User: One phenylalanine sits among arginines, acids and aliphatic side chains on the surface of Csm2, a CRISPR-system protein from Halocatena. A nanobody is docked over it. What are we working with?

Expert: Two chains, and no laboratory measurement of binding: the structures and the outcomes alike are computed predictions. Residues are numbered sequentially along each chain.

Target, Csm2: MTTLTPEQVRKIDNTGERLGKRFAENDVSTSQLRKVFGEIKRAENEFKFEDDTEQAKQTLFLIKPHLAYAAARKEEMQDVKDEISRFMDLVVGDCSDEDMEIFFRIMEATVAYHSYYTEVGVEN

Starting nanobody: QVQLQESGGGLVQPGGSLRLSCAASGSLDDFYGLGWYRQAPGKQRELVAAIFVGILPRYADSVKGRFTISRDNAKNTVYLQMNSLKPEDTAVYYCTAEGYGSRAEYWGQGTQVTVSS

The predicted pose of the binder on its target:
């Protein structure tokens, strides 16, 4: 397991907050994110606990068409599709285990901040 | 309004090294992506190297193992260390920045790198 530096932790937190807040501002619901988060969490379990990085990358790759389908049907999901696909493209190819860990931490922070901003009202 | 200023280009012999710098007028933390593109005469612009969210680097296959992207947040500066340069690396190198959500792209004016004996 890779110990993250203080700078990496700060960047993960900052990035997760920016994305989570923006998704909440765009009226992305918790249920809309839960499906994506559930699949990302499955990939994390494959990576961390099953020690199967290739399966984790395949699981992440297969989320991309689900995001595109959702964005085609729900306008607010377009930003989710664009941003999450960008991050997936960085890690489904040639990347380090540290990059995979960073990706999963950013995704976790994104969901947490989305939930926070949805409840405390970036909008009313 | 973000200004990017490249420096460090020049003439170098094959096998040599150069370090390009790109000073940004604002915080590097404000960008999803920071990187370098290049354009050789008669060719389309191509990605050389990028660093996403300040911690996720990516390289074109043609430069892997020879080029390294890095940054210094205190100086708001992105670097491209170019080693083992080849004539095929001859191009104008552009510093680029990409924002979150807005898809705004910012480009420097470019710096010429020429690899020739």
């Amino acid at each position: 397991m890779t110990t993250l530096t203080p700078e990496q932790v700060r960047k993960i937190d900052n990035t997760g907050e920016r994305l989570g807040k923006r998704f909440a501002e765009n009226d992305v619901s918790t249920s809309q994110l839960r499906k994506v988060f559930g699949e990302i969490k499955r990939a994390e379990n494959e990576f961390k606990f099953e020690d199967d990085t290739e399966q984790a990358k395949q699981t992440l790759f297969l989320i991309k068409p689900h995001l595109a389908y959702a964005a085609a049907r729900k306008e607010e999901m377009q930003d989710v599709k664009d941003e999450i696909s960008r991050f997936m493209d960085l890690v489904v190819g040639d990347c380090s285990d540290e990059d995979m860990e960073i990706f999963f931490r950013i995704m976790e922070a994104t969901v947490a901040y989305h939930s926070y901003y949805t409840e405390v009202g970036v909008e009313n | 309004q973000v200004q990017l200023q490249e420096s460090g280009g020049g003439l170098v012999q094959p096998g040599g090294s150069l370090r390009l710098s790109c000073a940004a007028s604002g915080s590097l933390d404000d960008f999803y992506g920071l990187g370098w593109y290049r354009q050789a005469p008669g060719k389309q612009r191509e990605l050389v190297a990028a660093i996403f969210v300040g911690i996720l680097p990516r390289y074109a296959d043609s430069v892997k193992g020879r080029f390294t992207i890095s940054r210094d947040n205190a100086k708001n500066t992105v670097y491209l260390q170019m080693n083992s340069l080849k004539p095929e690396d001859t191009a104008v190198y552009y510093c680029t920045a990409e924002g979150y959500g807005s898809r705004a792209e910012y480009w420097g004016q470019g710096t010429q790198v020429t690899v020739s004996s």

The phenylalanine is target Phe87. In the starting model, binder Tyr32 in CDR1 packs on it and on target Arg86. CDR2 lays Phe52, Val53, Ile55 and Leu56 over the greasy part of the site, while charged residues in CDR1 and CDR3 pair with target charges around it. This design is the first baseline.

User: Start in CDR2. If Leu56→Val were adopted, would it be worth keeping for binding purposes?

Expert: No, predicted binding declines with it, so the baseline stays. Leu56 packs on target Leu90, Asp99 and Ile102. The model gives no dependable placement for Val56, but valine is smaller, so it probably fills this greasy patch less well.

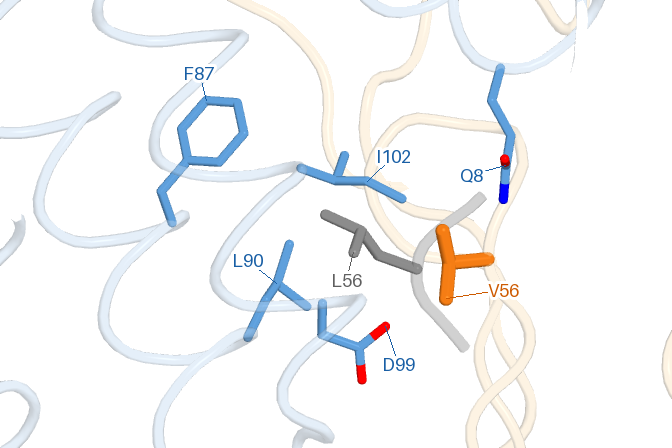
Leu56→Val in close-up, with the old side chain gray, the new one orange, and target residues Gln8, Phe87, Leu90, Asp99 and Ile102 blue. Each close-up shows one of several predicted models, with close polar atoms joined by dashes; the discussion ignores those that don't recur across predictions.

User: Next door, would Ile55→Ala help or hurt the interaction with the target?

Expert: Hurt, and by a large margin in the prediction; the baseline is unchanged. Ile55 packs on target Gln8, Lys11 and Ile102. The mutant's pose is too uncertain to list new contacts, though alanine's single methyl group likely leaves much of that surface uncovered.

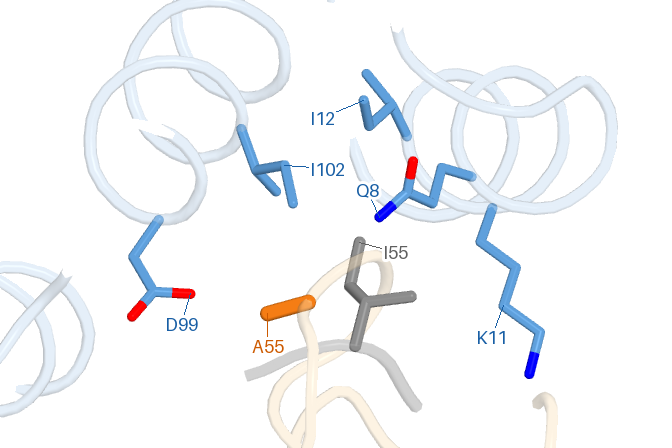
Ile55→Ala beside target residues Gln8, Lys11, Ile12, Asp99 and Ile102.

User: In the computational model, does Phe52→Val, also in CDR2, tighten or loosen the complex with the target?

Expert: It loosens the modelled complex, so Phe52 stays. Phe52 packs on target Leu90. Where Val52 would settle is unclear, but it is smaller and lacks the ring, which plausibly means less hydrophobic contact with that leucine.

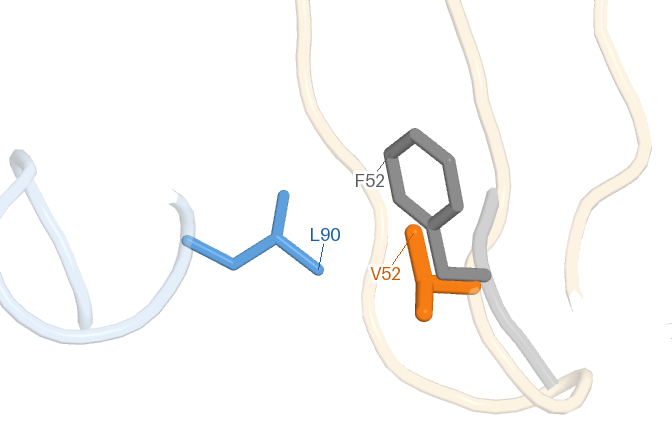
Phe52→Val beside target residue Leu90.

User: Evaluate the effect of a double mutant, Gly54→Trp in CDR2 with Tyr100→Val in CDR3, on the affinity of the binder for the target.

Expert: Predicted affinity decreases, and neither substitution is kept. Gly54 only grazes target Lys11, while Tyr100 packs on target Arg18. No new contacts can be read with confidence. Valine offers less surface to Arg18 than tyrosine does, which may contribute, but the pair can't be separated.

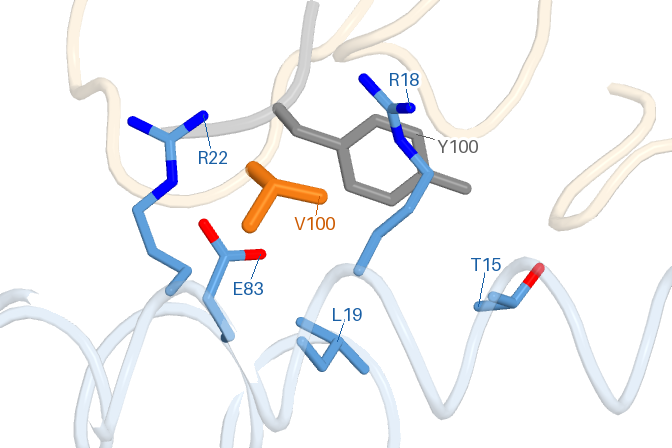
Tyr100→Val beside target residues Thr15, Arg18, Leu19, Arg22 and Glu83.

User: Tighter or looser binding after Asp30→Tyr and Tyr32→Arg in CDR1, together with Arg103→Ala in CDR3?

Expert: Looser, and the predicted loss is large; the baseline holds. Asp30 forms a salt bridge with target Arg18, Tyr32 packs on target Arg86 and Phe87, and Arg103 packs on and pairs with target Asp82. The mutant has no trustworthy pose. A likely problem is charge: two pairings are given up, and Arg32 brings a positive charge towards target Arg86. The shares of blame remain unknown.

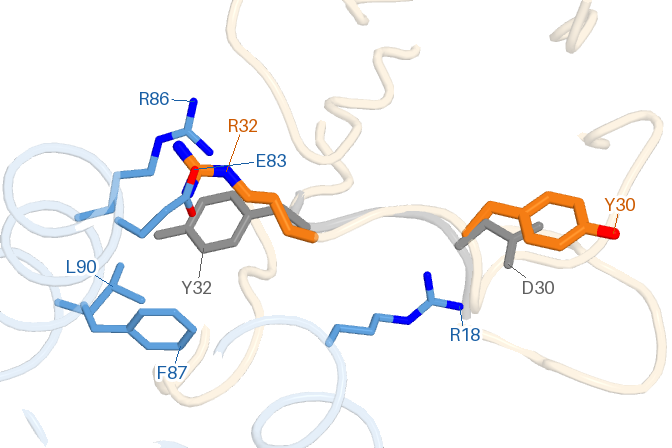
Tyr32→Arg and Asp30→Tyr, laid onto the earlier design's pose, with target residues Arg18, Glu83, Arg86, Phe87 and Leu90.

User: Now three CDR1 substitutions: Asp29→Thr, Asp30→Gly and Tyr32→Phe. Would adopting them be worthwhile for binding?

Expert: No, binding is predicted to decline, and the baseline keeps all three original residues. Asp29 makes salt bridges with target Arg10 and Lys11, and its backbone hydrogen-bonds to Arg18; Asp30 pairs with Arg18 too. Replacements for these contacts can't be resolved. Removing two negative charges opposite a basic patch is a reasonable suspect. Phe32 keeps an aromatic ring, but its own effect is hidden in the group.

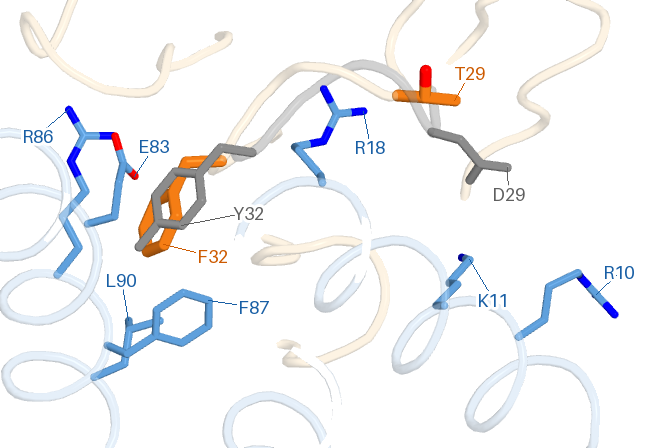
Tyr32→Phe and Asp29→Thr beside target residues Arg10, Lys11, Arg18, Glu83, Arg86, Phe87 and Leu90.

User: Back to CDR2. Do Gly54→Leu and Arg58→Thr, made together, help or hurt the interaction?

Expert: They hurt it badly, according to the prediction, and aren't carried forward. The contacts don't explain the size of the drop: Gly54 merely touches target Lys11, Arg58 has only marginal contact with target Asp89 and Leu90, and the mutant's own interface is unclear. One possibility is that losing arginine's positive charge matters near the target's acids.

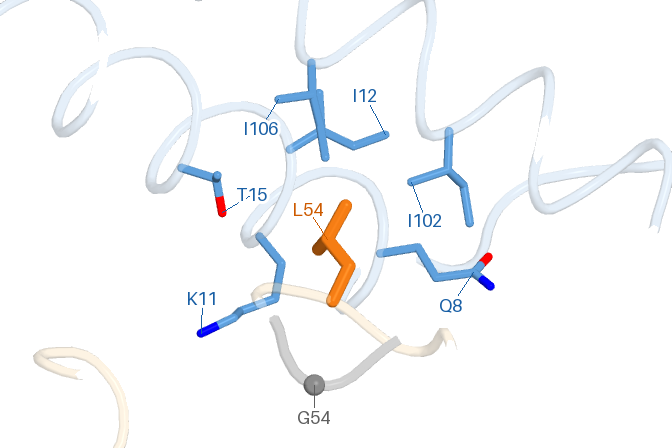
Gly54→Leu beside target residues Gln8, Lys11, Ile12, Thr15, Ile102 and Ile106.

User: Does the model tighten or loosen with Tyr32→Arg, Phe52→Trp and Arg103→Ile?

Expert: It loosens greatly, so the baseline stands. Tyr32 packs on target Arg86 and Phe87, Phe52 on target Leu90, and Arg103 pairs with target Asp82. The new side chains can't be placed reliably. As in the earlier mutant with Arg32, like charge near Arg86 and a lost partner for Asp82 fit the result. Whether Trp52 helps or harms can't be told from this group.

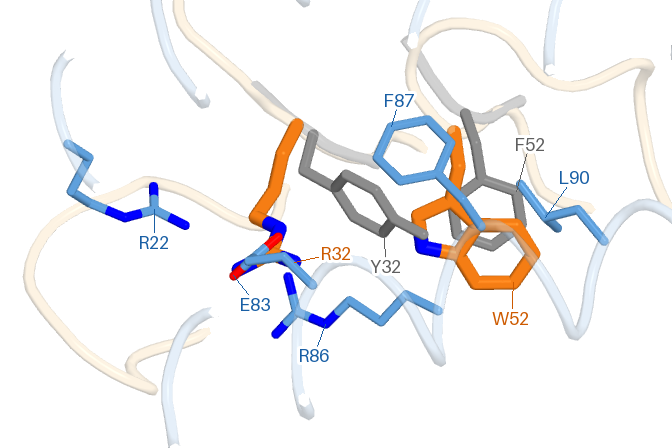
Tyr32→Arg and Phe52→Trp, laid onto the earlier design's pose, with target residues Arg22, Glu83, Arg86, Phe87 and Leu90.

User: Take CDR1 position 32 alone, then. What is the effect of Tyr32→Gly on affinity for the target?

Expert: Affinity is predicted to decrease, and Tyr32 remains. Here the substitution is isolated. Tyr32 packs on target Arg86 and Phe87; glycine has no side chain with which to do so. That probably accounts for the loss, although the mutant's pose is itself in doubt.

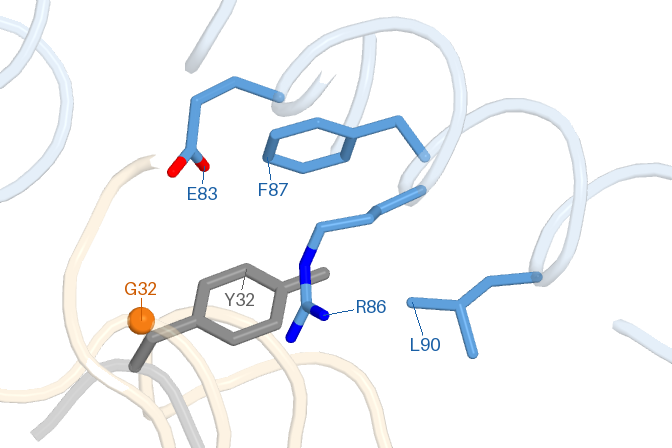
Tyr32→Gly beside target residues Glu83, Arg86, Phe87 and Leu90.

User: Tighter or looser after Asp29→Tyr in CDR1 and Arg103→Leu in CDR3?

Expert: Much looser, by prediction, leaving the baseline as it was. Asp29 pairs with target Arg10 and Lys11, and Arg103 with target Asp82. Neither new side chain carries a charge, so both sets of salt bridges should disappear, though the mutant's actual contacts are unresolved and the two effects are entangled.

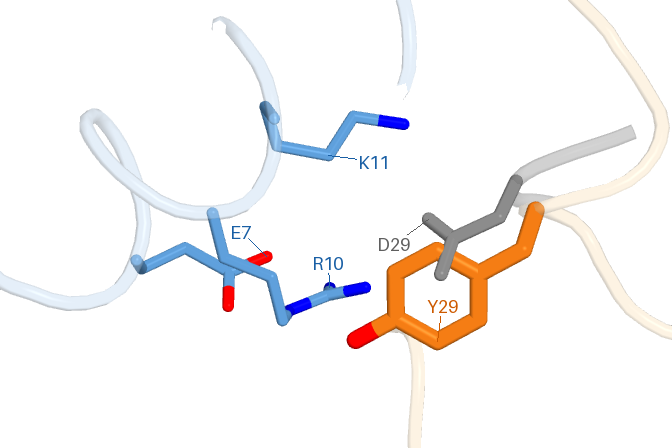
Asp29→Tyr, laid onto the earlier design's pose, with target residues Glu7, Arg10 and Lys11.

User: What about a gentler pair at the same positions, Asp29→Ser and Arg103→Lys? Worth keeping?

Expert: No, binding is still predicted to decline, and neither is adopted. Lys103 retains the positive charge that suits target Asp82, but Ser29 loses the negative charge facing target Arg10 and Lys11. That loss may be what costs binding, yet there is no clear pose to confirm it and no single mutant to isolate it.

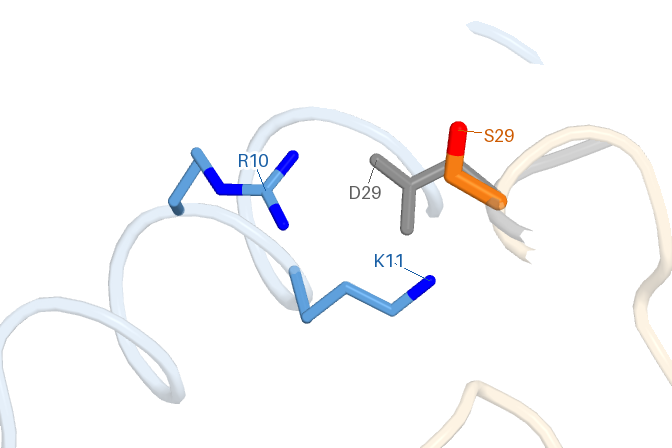
Asp29→Ser, laid onto the earlier design's pose, with target residues Arg10 and Lys11.

User: Would Phe52→Met and Gly54→Gln in CDR2, plus Tyr100→His in CDR3, help or hurt?

Expert: Hurt, in the prediction, so none of them enters the baseline. Phe52 packs on target Leu90 and Tyr100 on target Arg18, while Gly54 barely meets target Lys11. The replacements' contacts remain uncertain. Met52 and His100 both give up a larger aromatic side chain, a plausible weakness, but the three can't be ranked.

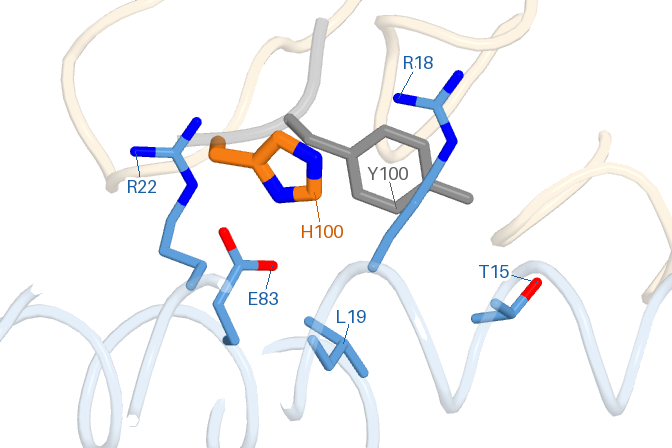
Tyr100→His beside target residues Thr15, Arg18, Leu19, Arg22 and Glu83.

User: Does the modelled complex tighten or loosen with Asp30→Glu in CDR1 and Leu56→Ile in CDR2?

Expert: It tightens, and both substitutions are carried into a new baseline. The listed contacts don't explain why. Glu30 only brushes target Arg18, where Asp30 has a salt bridge, and Ile56 packs on target Ile102 but no longer on Leu90 or Asp99. At least the chemistry is conserved: the acid stays acidic and the aliphatic side chain keeps its size.

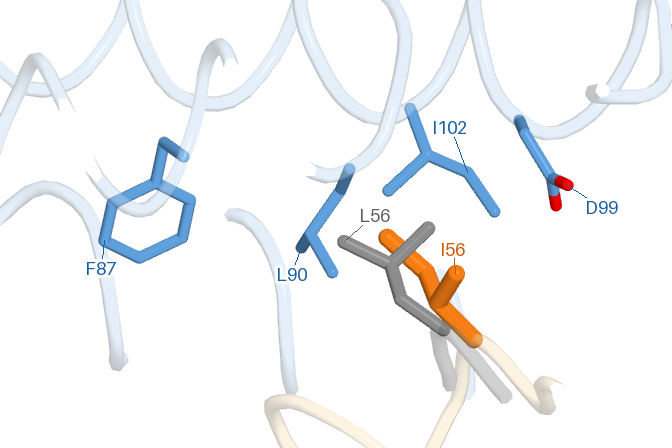
Leu56→Ile beside target residues Phe87, Leu90, Asp99 and Ile102.

User: On that baseline, evaluate three CDR2 substitutions: Gly54→Asp, Ile55→Val and Pro57→Ile.

Expert: Predicted affinity increases, and all three join the baseline. Asp54 now packs on target Lys11 and forms a salt bridge with it, a natural match of opposite charges. Val55 still packs on target Gln8, Lys11 and Ile102, and binder Val53 gains contact with target Ile106. Position 57 has no steady contact before or after. The new salt bridge is an attractive explanation, but the three aren't tested apart.

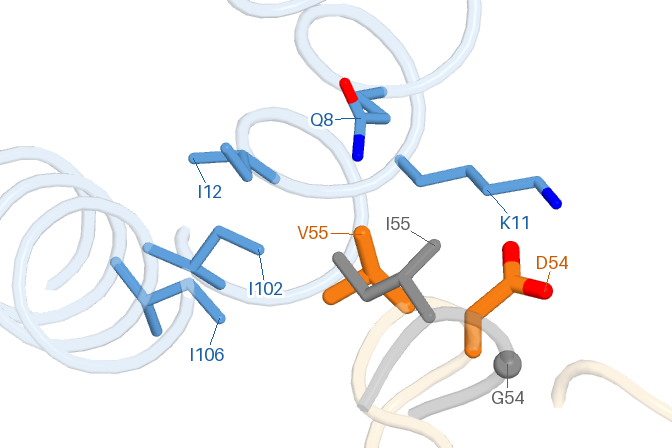
Ile55→Val and Gly54→Asp beside target residues Gln8, Lys11, Ile12, Ile102 and Ile106.

User: Tighter or looser binding after Asp29→Leu in CDR1 and Ile56→Trp in CDR2?

Expert: Looser, by prediction, so the baseline keeps Asp29 and Ile56. Yet Trp56 gains contacts, reaching target Leu90, Val91, Asp99, Phe103 and Ile106 as well as Phe87 and Ile102, and its side chain hydrogen-bonds to the backbone of Asp99. Meanwhile Leu29 loses its backbone hydrogen bond to target Arg18, Val53 loses Ile106, Val55 loses Gln8, and Tyr100 loses Arg18. Perhaps the bulky tryptophan displaces its neighbours; more contact at one position need not mean a better interface.

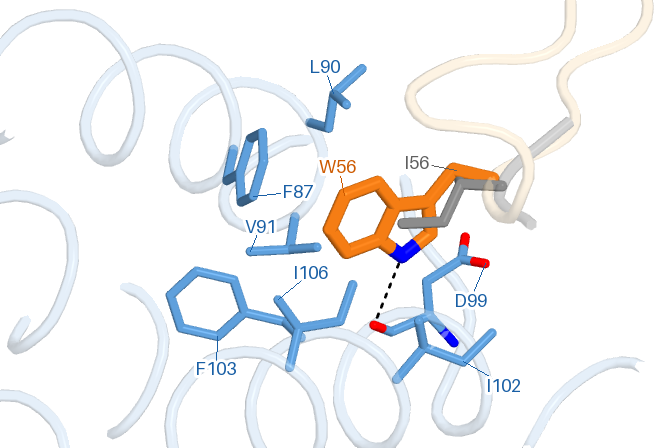
Ile56→Trp beside target residues Phe87, Leu90, Val91, Asp99, Ile102, Phe103 and Ile106.

User: Return to CDR1. If Tyr32→Ser were adopted, would it be worth keeping?

Expert: No, predicted binding declines sharply, and Tyr32 stays. In this baseline it packs on target Arg86. Serine is small and polar, so it probably can't replace that contact, though its pose is not settled.

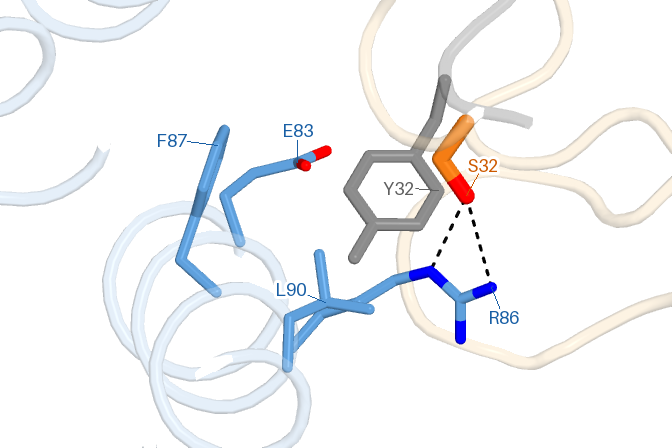
Tyr32→Ser beside target residues Glu83, Arg86, Phe87 and Leu90.

User: Would Tyr32→Ile, paired with Asp29→Leu, help or hurt the interaction?

Expert: Neither, really: predicted binding is about the same, and the baseline is left alone. Ile32 still packs on target Arg86, and position 29 keeps its backbone hydrogen bond to target Arg18. Binder Glu98 and Tyr100 gain packing on Arg86 and Glu83, while Arg103 loses its salt bridge with Asp82. A sizeable hydrophobic side chain may suffice at position 32, at least in this pairing.

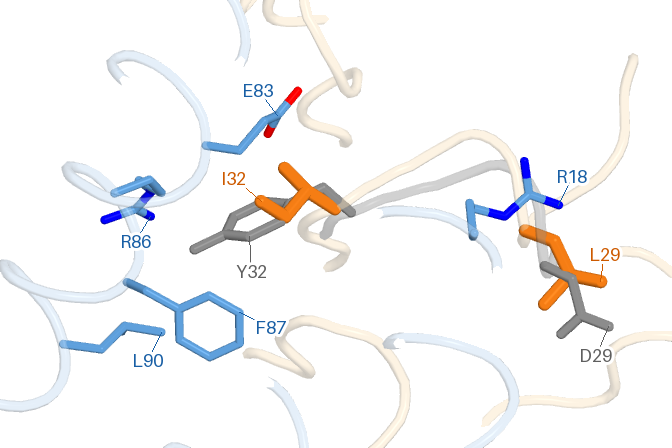
Tyr32→Ile and Asp29→Leu beside target residues Arg18, Glu83, Arg86, Phe87 and Leu90.

User: In the computational model, does Val53→Gly in CDR2 tighten or loosen the complex?

Expert: It tightens the complex by a large margin, and Gly53 enters the baseline. Val53 packs on target Thr15, Phe87 and Ile106; glycine gives that up but keeps the backbone hydrogen bond to Thr15. Elsewhere, Val55 reaches target Ile12, the backbone of binder Gly99 hydrogen-bonds to Arg86, and Tyr100 packs on Glu83, though Arg103 loses its salt bridge with Asp82. Perhaps the smaller residue lets its neighbours settle more closely.

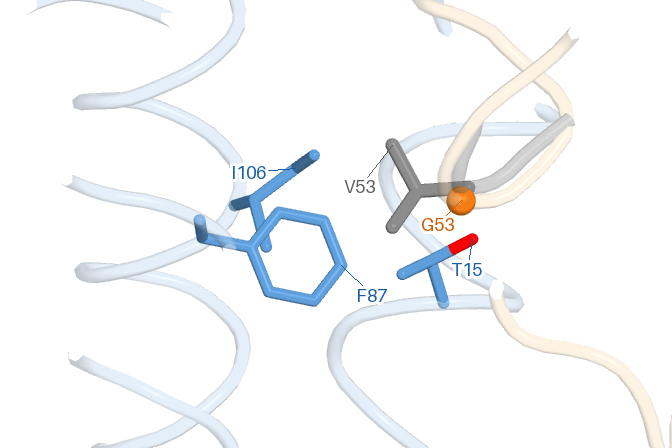
Val53→Gly beside target residues Thr15, Phe87 and Ile106.

User: Which design is best overall, then?

Expert: This last baseline, predicted to bind far better than the start. It carries Asp30→Glu, Val53→Gly, Gly54→Asp, Ile55→Val, Leu56→Ile and Pro57→Ile.

Best design: QVQLQESGGGLVQPGGSLRLSCAASGSLDEFYGLGWYRQAPGKQRELVAAIFGDVIIRYADSVKGRFTISRDNAKNTVYLQMNSLKPEDTAVYYCTAEGYGSRAEYWGQGTQVTVSS

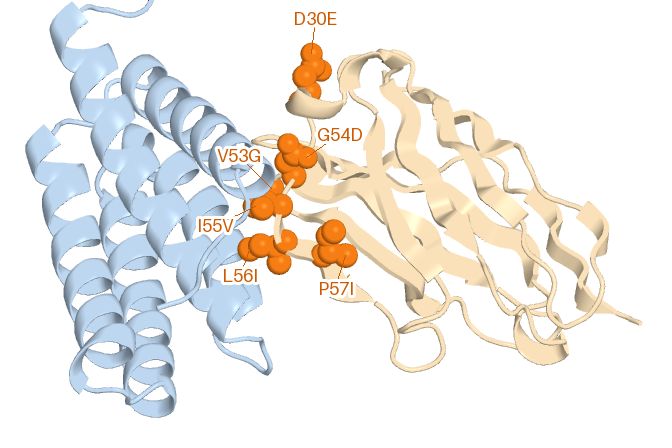
The whole complex, with the target pale blue, the nanobody pale orange, and side chains that differ from the start shown as orange spheres.

User: What does this target want from a binder?

Expert: The predictions favor a close-fitting CDR2 flanked by well-placed charges. Position 55 needs a branched aliphatic side chain against target Gln8, Lys11, Ile12 and Ile102: valine is accepted within a group, while alanine alone is costly. Position 56 favors isoleucine over target Leu90 and Ile102; valine falls short, and tryptophan does poorly in company. Keep phenylalanine at 52 against Leu90. Glycine suits 53, where the backbone does the bonding, and an acid at 54 can pair with Lys11. Arginine at 58 is worth keeping, since its side chain pairs with Asp99 in the best model, though it is only tested alongside another change.

In CDR1, position 32 needs hydrophobic bulk near Arg86 and Phe87: avoid glycine and serine, and be wary of arginine. An acid at 30 is a sensible choice near Arg18, but that rests on grouped substitutions. At 29 the early losses hint at a need for charge, yet leucine is tolerated in one later pair, so the backbone bond to Arg18 may matter more.

In CDR3, keep Tyr100, which packs on Arg18, Leu19, Glu83 and Phe87, and Glu98, which pairs with Arg86. Arg103 is less certain: every mutant replacing it does worse, always alongside other changes, but the best model no longer shows its salt bridge with Asp82. Above all, avoid judging a substitution by its own contacts alone, because the largest predicted gain comes from removing a side chain.